The target is a hydrogenase maturation protease from Thiohalophilus.

Target sequence: MKALLIAGIGSPFGADQLGWQVVDDLQKSAAATLQHCTFLKLDRPGAGLIERLQGYARVILIDALQAGRPRGTLVRLDAEQISEQAAGLSSHNFGVAEAVALGRVMGQLPQELVLYGLDAGEKPDMAFETGETEQLVARVVHELSERERDQIISSPER

Starting minibinder sequence: SELRRRRYRYARRLFEIWAFGFRKLARKLRLSRRGLEELRRKFLEAFERIFRARGLDRDPRSLEVLDEFKEALDQ

Predicted structure:
Amino acid sequence: MKALLIAGIGSPFGADQLGWQVVDDLQKSAAATLQHCTFLKLDRPGAGLIERLQGYARVILIDALQAGRPRGTLVRLDAEQISEQAAGLSSHNFGVAEAVALGRVMGQLPQELVLYGLDAGEKPDMAFETGETEQLVARVVHELSERERDQIISSPER
Amino acid sequence: SELRRRRYRYARRLFEIWAFGFRKLARKLRLSRRGLEELRRKFLEAFERIFRARGLDRDPRSLEVLDEFKEALDQ
Repeated sequence: MKALLIAGIGSPFGADQLGWQVVDDLQKSAAATLQHCTFLKLDRPGAGLIERLQGYARVILIDALQAGRPRGTLVRLDAEQISEQAAGLSSHNFGVAEAVALGRVMGQLPQELVLYGLDAGEKPDMAFETGETEQLVARVVHELSERERDQIISSPER
Repeated sequence: SELRRRRYRYARRLFEIWAFGFRKLARKLRLSRRGLEELRRKFLEAFERIFRARGLDRDPRSLEVLDEFKEALDQ
């Protein structure tokens, strides 16, 4: 079983590019915490999403959303929150919430599943700017770094 | 009517994804009759929740998709 998958959900258009933009930026990062990560870019995976997540203990999804908040608002959702947000996630996410809800019903979700996103606000047709995506990239790197340090401190000696 | 068309497309896609998922899981698990009934109930409850949350229960054409889903789970 591989440890971590970072999957960018997106398309080539407007704010929907976010997941792909962030994966590209993370892959260019020199942060040591990313050395053991697998990266995927997925084009609106629909029914196939849960199958793409198999074999990983932990999955981080990255996707744009529209939930009525100001553009650039950072959102972090766990698996339960993703599935409960089916009505709140935009149709441009192409069934991520519904696929996760299906995975929960089937008992086939990864042990840890989170989604990071930025709200597109009133401009879903506009790609996010570098300043907006940098905030999300930094947040992901920071969380992974904190977890790796916690694992080192908490590991049985040797 | 554009909203109605979008809702119907969404309902159709939801049906296709979830019906396929149900059949795949049911075949893999080889459940007893009681186990299969429980799985049907869980799938239907989750499907209906999404249906209602997306306002699909107000669209007659989309409601046909819900009925089709109930029938697909019973077969």

All structures and binding outcomes described here come from computation, and none has been measured.

The first candidate carries L25V, K42R and R49E, and comes out behind the starting design in the prediction. In the starting binder, Leu25 on the first helix rests against target Met106. On the second helix, Lys42 grazes target Val105 and Arg49 has no lasting contact. The shorter valine may fail to reach Met106, but the candidate cannot be placed reliably on the target, and the mutations' effects cannot be separated. The starting design remains the current lead.

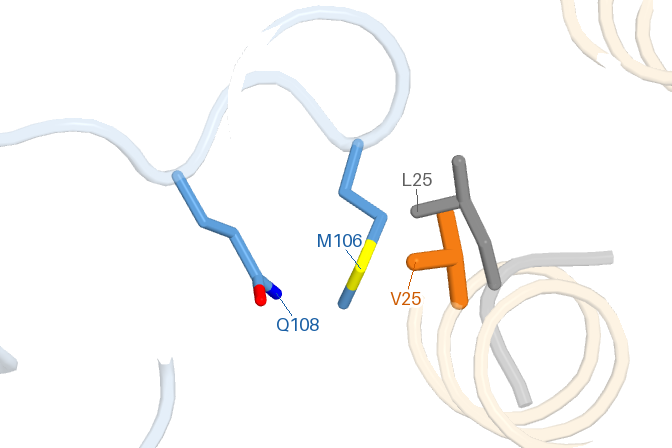
L25V near target Met106 and Gln108, with the old side chain in gray, the new one in orange and target residues in blue. Here and below, any dashes link polar atoms that lie close in one sampled model; the text goes by what most predictions agree on, which may be fewer bonds.

R13E alone leaves predicted binding essentially unchanged. Arg13, on the binder's first helix, lies against target Phe94, and glutamate does the same. Tolerance of a charge reversal suggests that this contact uses the hydrocarbon portion that both side chains share. The mutation is not kept.

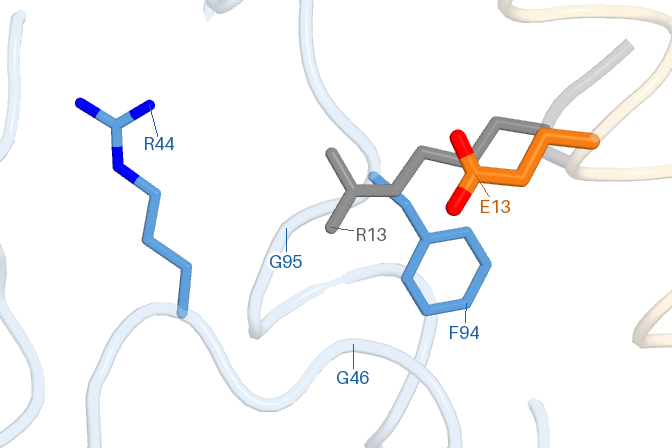
R13E with target Arg44, Gly46, Phe94 and Gly95.

Combining I17T, A46V and A53I is predicted to weaken binding. In the current lead, Ile17 covers target Gly46 and Ala47, while the binder's Ala46 brushes target Val105 and its Ala53 meets target Ala87. Threonine is smaller and more polar than isoleucine, and both alanines give way to branched side chains that could crowd the second helix. With no dependable model of the complex, the cause stays open.

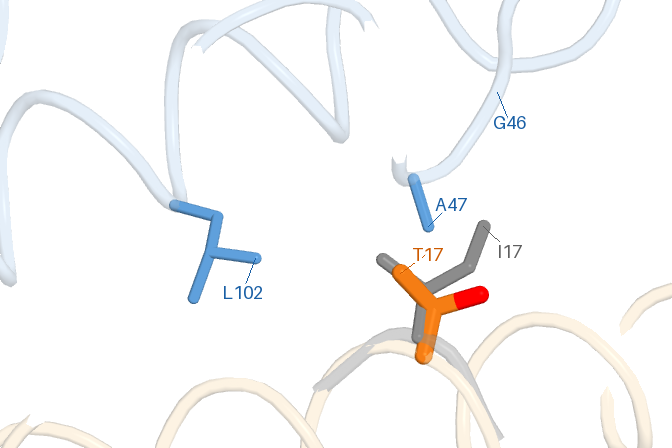
I17T, overlaid on the earlier design's pose, with target Gly46, Ala47 and Leu102.

With W18F, G21P and S32G, the next candidate comes out about level in the prediction. The binder's Trp18 contacts target Ala101 and Leu102, whereas the smaller Phe18 retains only Leu102. Pro21 sits against target Leu102 and Met106, where glycine only skimmed Met106, and loop position 32 stays clear of the interface. Binder Lys42 settles onto target Val105, but Lys24 loses its salt bridge to target Glu51 and Arg49 approaches the like-charged target Arg104. These changes may offset one another, and none of the mutations is carried forward.

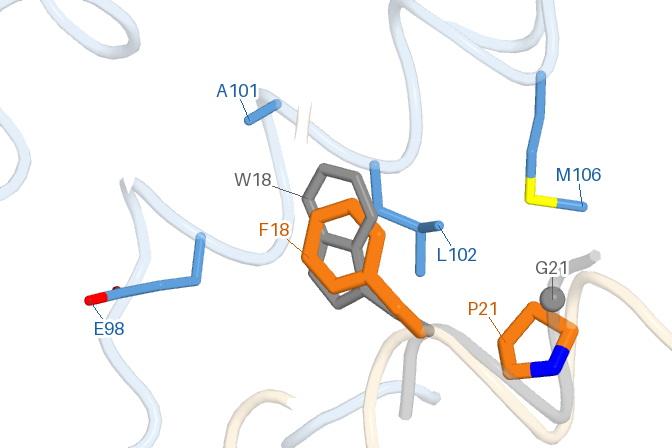
W18F and G21P with target Glu98, Ala101, Leu102 and Met106.

Y10F, R13F and L14E together give a large predicted loss. In the current lead, Tyr10 and Leu14 both lie against target Glu98, with Tyr10 also hydrogen-bonding to it, and Arg13 meets target Phe94. Phe10 lacks the hydroxyl for that bond, and Glu14 would bring a negative charge next to Glu98. Either could be costly, although no convincing bound arrangement emerges and an effect of Phe13 cannot be excluded.

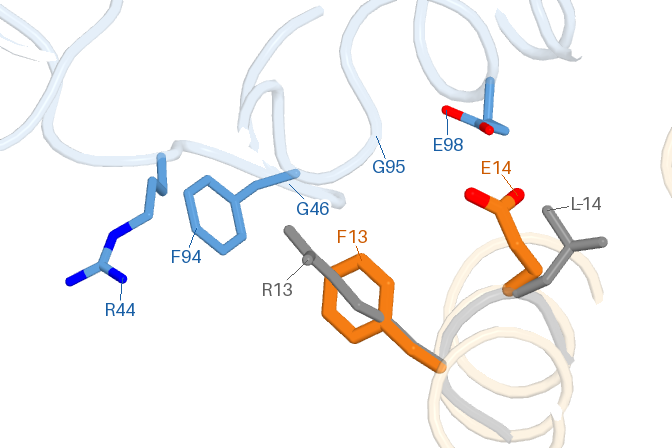
R13F and L14E, overlaid on the earlier design's pose, with target Phe94, Gly95 and Glu98.

K42E by itself is predicted to diminish binding sharply. The binder's Lys42 makes only glancing contact with target Val105, and the position of the glutamate variant on the target is uncertain. So light a contact does not explain so large an effect.

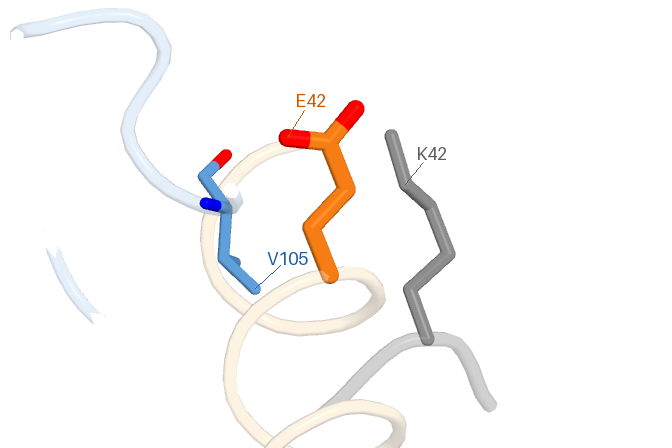
K42E beside target Val105.

The single mutation A53R yields a poorer predicted binder. Ala53, late in the binder's second helix, sits against target Ala87. A long, charged arginine may be difficult to accommodate where two small side chains meet, though the variant gives no trustworthy pose in which to check this.

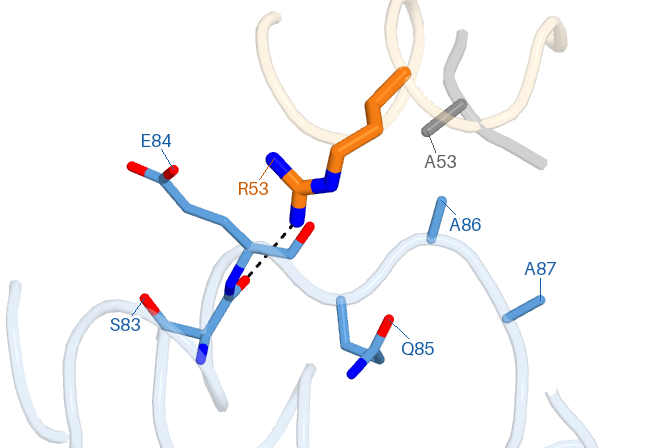
A53R beside the target stretch from Ser83 to Ala87.

A candidate bearing F43Y, A53K and R54K falls far behind in the prediction. In the current lead, Phe43 occupies a hydrophobic patch formed by target Leu102, Val105 and Met106. Arg54 forms a salt bridge with target Glu98 and a hydrogen bond to the backbone of target Ala86. Tyrosine would bring a hydroxyl to the nonpolar patch, and Lys54 keeps the charge but lacks arginine's broad hydrogen-bonding group. Lys53 again puts a long side chain opposite target Ala87. Each is a plausible liability, but the new contacts are unresolved.

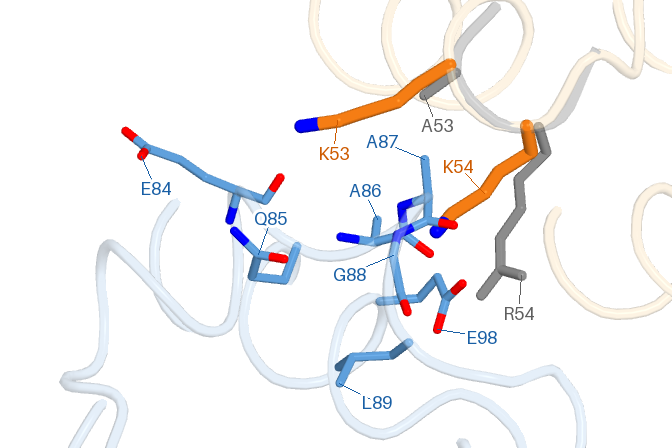
R54K and A53K, overlaid on the earlier design's pose, with target Ala86, Ala87 and Glu98.

R13L, K28T and F43W are together predicted to weaken binding severely. The binder's Arg13 contacts target Phe94, Lys28 just reaches target Gln108, and Phe43 lies on the hydrophobic patch. Tryptophan may be too bulky for that site. Both replacements of Phe43 enlarge the side chain and accompany large predicted losses, but neither is tested alone or modelled reliably in the complex.

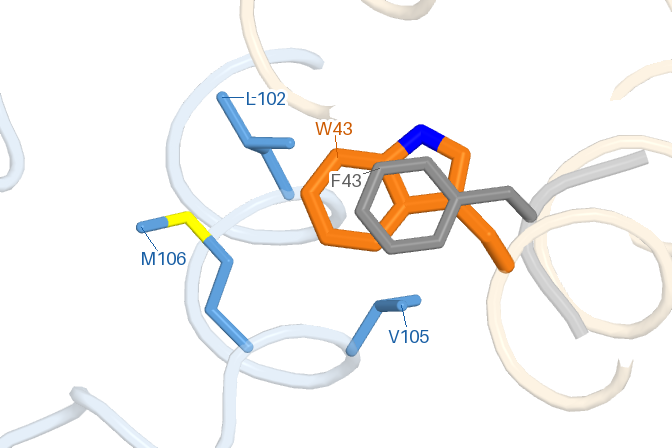
F43W with target Leu102, Val105 and Met106.

The combination of G21M, K24N and A53G produces a large predicted loss. Methionine adds bulk where the binder's Gly21 passes close to target Met106, and asparagine cannot reproduce the salt bridge from Lys24 to target Glu51. Glycine removes the methyl group facing target Ala87 and tends to destabilize helices. The salt bridge is a doubtful sole cause, since an earlier candidate loses it with no net predicted cost. No secure placement on the target is found.

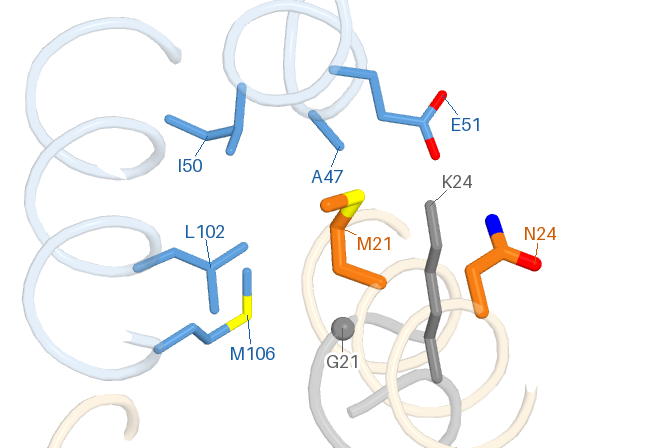
G21M and K24N with target Ala47, Glu51, Leu102 and Met106.

K42Y alone makes a much poorer predicted binder. An aromatic ring might seem suited to target Val105, which the binder's Lys42 only brushes, yet the variant has no well-defined binding mode. Both an acidic and an aromatic replacement are therefore costly in the prediction. Lysine's charge or flexibility may matter, but the contacts do not show how.

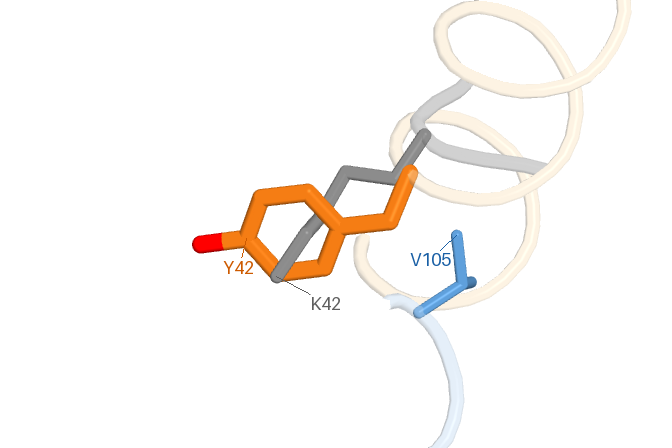
K42Y beside target Val105.

Introducing I17V, K24L and I50Y is predicted to diminish binding. Valine shortens the binder side chain over target Gly46 and Ala47, and leucine removes the charge paired with target Glu51. Tyrosine places a large ring where the binder's Ile50 lies against target Glu98, possibly crowding it. The modelled complex is too uncertain to distinguish these effects.

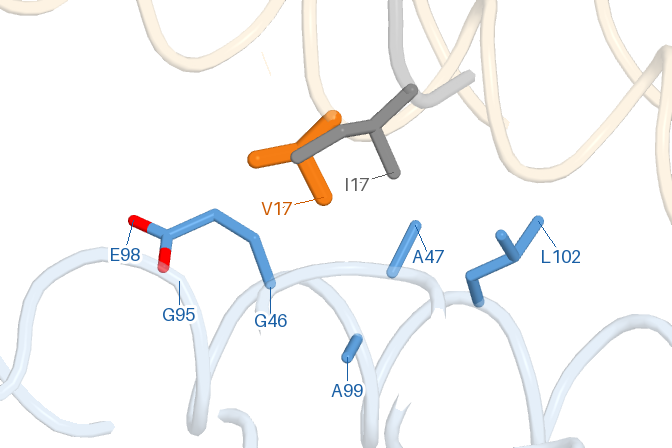
I17V with target Gly46, Ala47, Glu98 and Leu102.

The candidate with L14R, L25D and A53F comes out behind in the prediction. Two binder leucines, which contact target Glu98 and Met106 respectively, become charged, and a ring replaces the methyl group facing target Ala87. Arg14 could in principle pair with Glu98, but no reliable structure supports this. Lost nonpolar contact and crowding are both possible explanations.

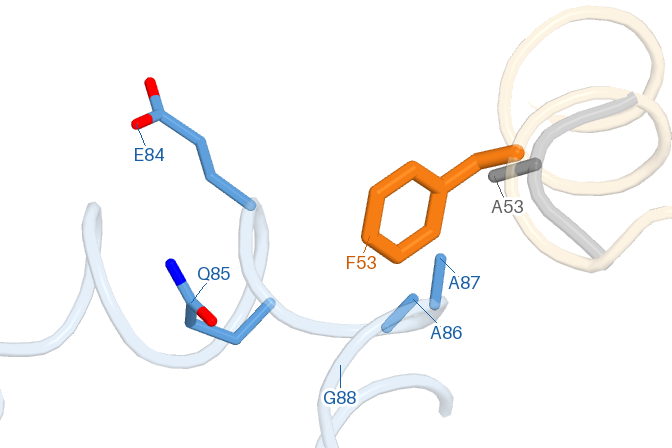
A53F, overlaid on the earlier design's pose, beside the target stretch from Glu84 to Gly88.

Y10S on its own brings a large predicted loss. The binder's Tyr10 both leans on target Glu98 and hydrogen-bonds to it. Serine keeps a hydroxyl but is probably too short to do either, and its pose is undetermined. Together with the earlier candidate containing Y10F, this is consistent with a need for the full tyrosine side chain, although only the serine is tested in isolation.

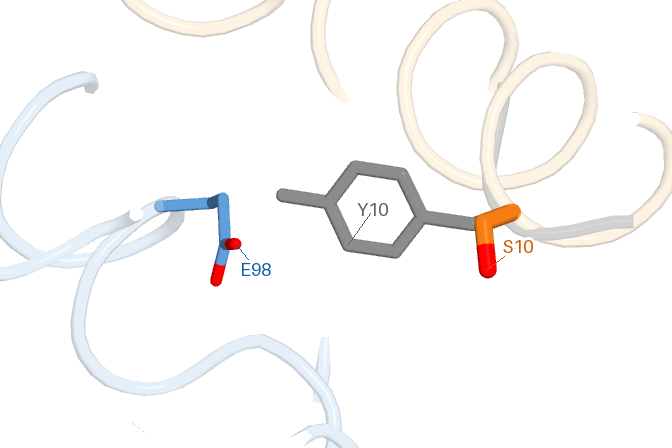
Y10S, overlaid on the earlier design's pose, beside target Glu98.

R13E, I17T and L25Q together are predicted to strengthen binding. Glu13 maintains the contact with target Phe94. Thr17 keeps target Ala47 and exchanges Gly46 for Phe94. Gln25 preserves leucine's contact with target Met106 while adding hydrogen bonds to the Met106 backbone and to target Gln108. Glutamine's length and amide tip offer a plausible explanation, since the shorter valine and aspartate appear only in predicted losses. However, R13E alone is neutral and I17T also occurs in a losing candidate, so the credit belongs to the combination, which becomes the current lead.

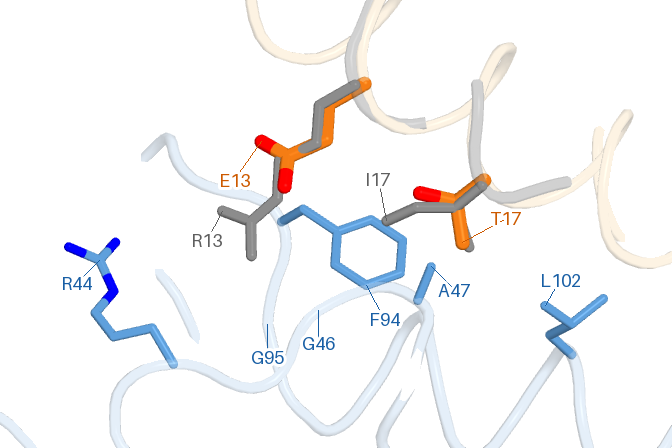
I17T and R13E with target Arg44, Gly46, Ala47 and Phe94.

Adding I50Q, A53G and R54S to this design is predicted to weaken binding greatly. In the current lead, Ile50 contacts target Ala86 and Glu98, Ala53 lightly touches target Ala87, and Arg54 bonds to Glu98 and the Ala86 backbone. Serine cannot form the salt bridge, glutamine makes a nonpolar contact polar, and glycine may loosen the helix. The second helix probably loses much of its hold, though the candidate's placement is unreliable. These mutations are dropped.

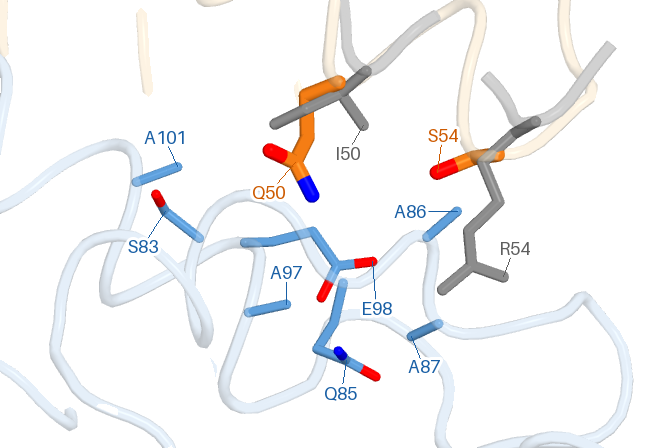
R54S and I50Q with target Ala86, Ala87, Ala97, Glu98 and Ala101.

W18F, now on its own, is predicted to boost binding. In the current lead, Trp18 contacts target Ala101, Leu102 and Val105. Phe18 keeps Ala101 and Leu102 and meets Phe94 instead of Val105, while binder Gln25 loses its hydrogen bond to target Gln108. The smaller ring may fit better beside Phe94. Because the same mutation is part of a neutral candidate earlier, its benefit appears to depend on the surrounding residues. It joins the current lead.

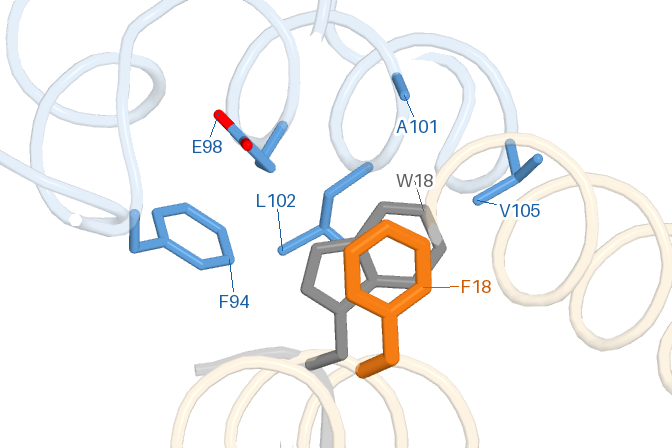
W18F with target Phe94, Glu98, Ala101, Leu102 and Val105.

The mutations L3E, R49L and D57E give a predicted gain. In the current lead, Arg49 sits near target Arg104, a like-charge pairing. Leu49 removes it and lightly touches target Ser83 and Glu84. Glu3 grazes target His92, which Leu3 does not steadily reach, and loop position 57 remains off the interface. Binder Arg6 now rests on His92 and binder Ile50 gains target Ser83 and Ala101, while Arg54 gives up its bond to the Ala86 backbone. Relief of repulsion is a reasonable inference but remains unproven: R49L is not tested alone, and R49E, which also removes the positive charge, occurs in a losing candidate. All three mutations are kept.

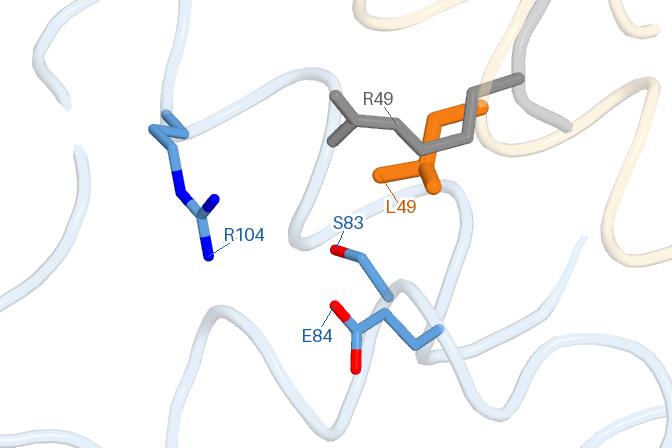
R49L with target Ser83, Glu84 and Arg104.

This candidate is the best design overall. It carries L3E, R13E, I17T, W18F, L25Q, R49L and D57E, has a confidently modelled interface, and comes out far ahead of the starting design in the prediction.

Final minibinder sequence: SEERRRRYRYARELFETFAFGFRKQARKLRLSRRGLEELRRKFLEAFELIFRARGLERDPRSLEVLDEFKEALDQ

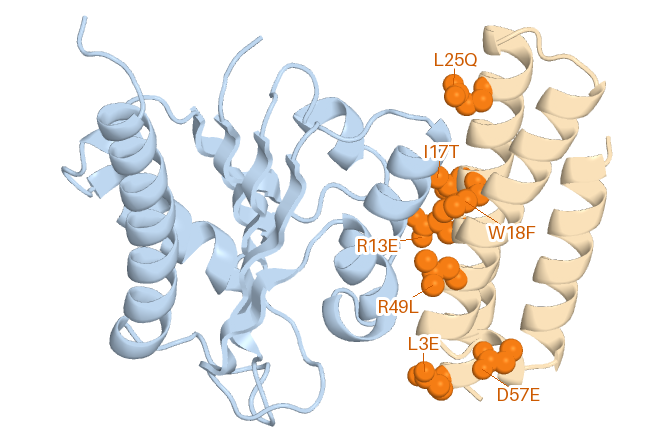
The final complex, with the target in pale blue, the binder in pale orange and side chains that differ from the start as orange spheres.

The predictions favor a binder that surrounds target Glu98 with complementary side chains. Tyr10 supplies a ring and a hydrogen bond, Leu14 and Ile50 provide nonpolar contact, and Arg54 forms a salt bridge. In the final model, Arg54 also hydrogen-bonds to target Ser90 and to the backbone of Ser90, Ser91 and Asn93, while binder Arg6 rests on His92 in the same loop.

The neighboring hydrophobic surface favors moderately sized side chains. Binder Glu13, Leu14, Thr17 and Phe18 gather around target Phe94, with Phe18 extending to Ala101 and Leu102, and binder Phe43 covers Leu102 and Val105. At the edge, Gln25 both rests on target Met106 and bonds to its backbone. An uncharged residue at binder position 49, near target Arg104, also appears suitable.

The clearest changes to avoid, each a predicted loss on its own, are serine at binder position 10, glutamate or tyrosine at 42, and arginine at 53. Evidence from combined mutations also argues, less firmly, against charge at position 14, larger rings at 43, and replacing Ile50 or Arg54.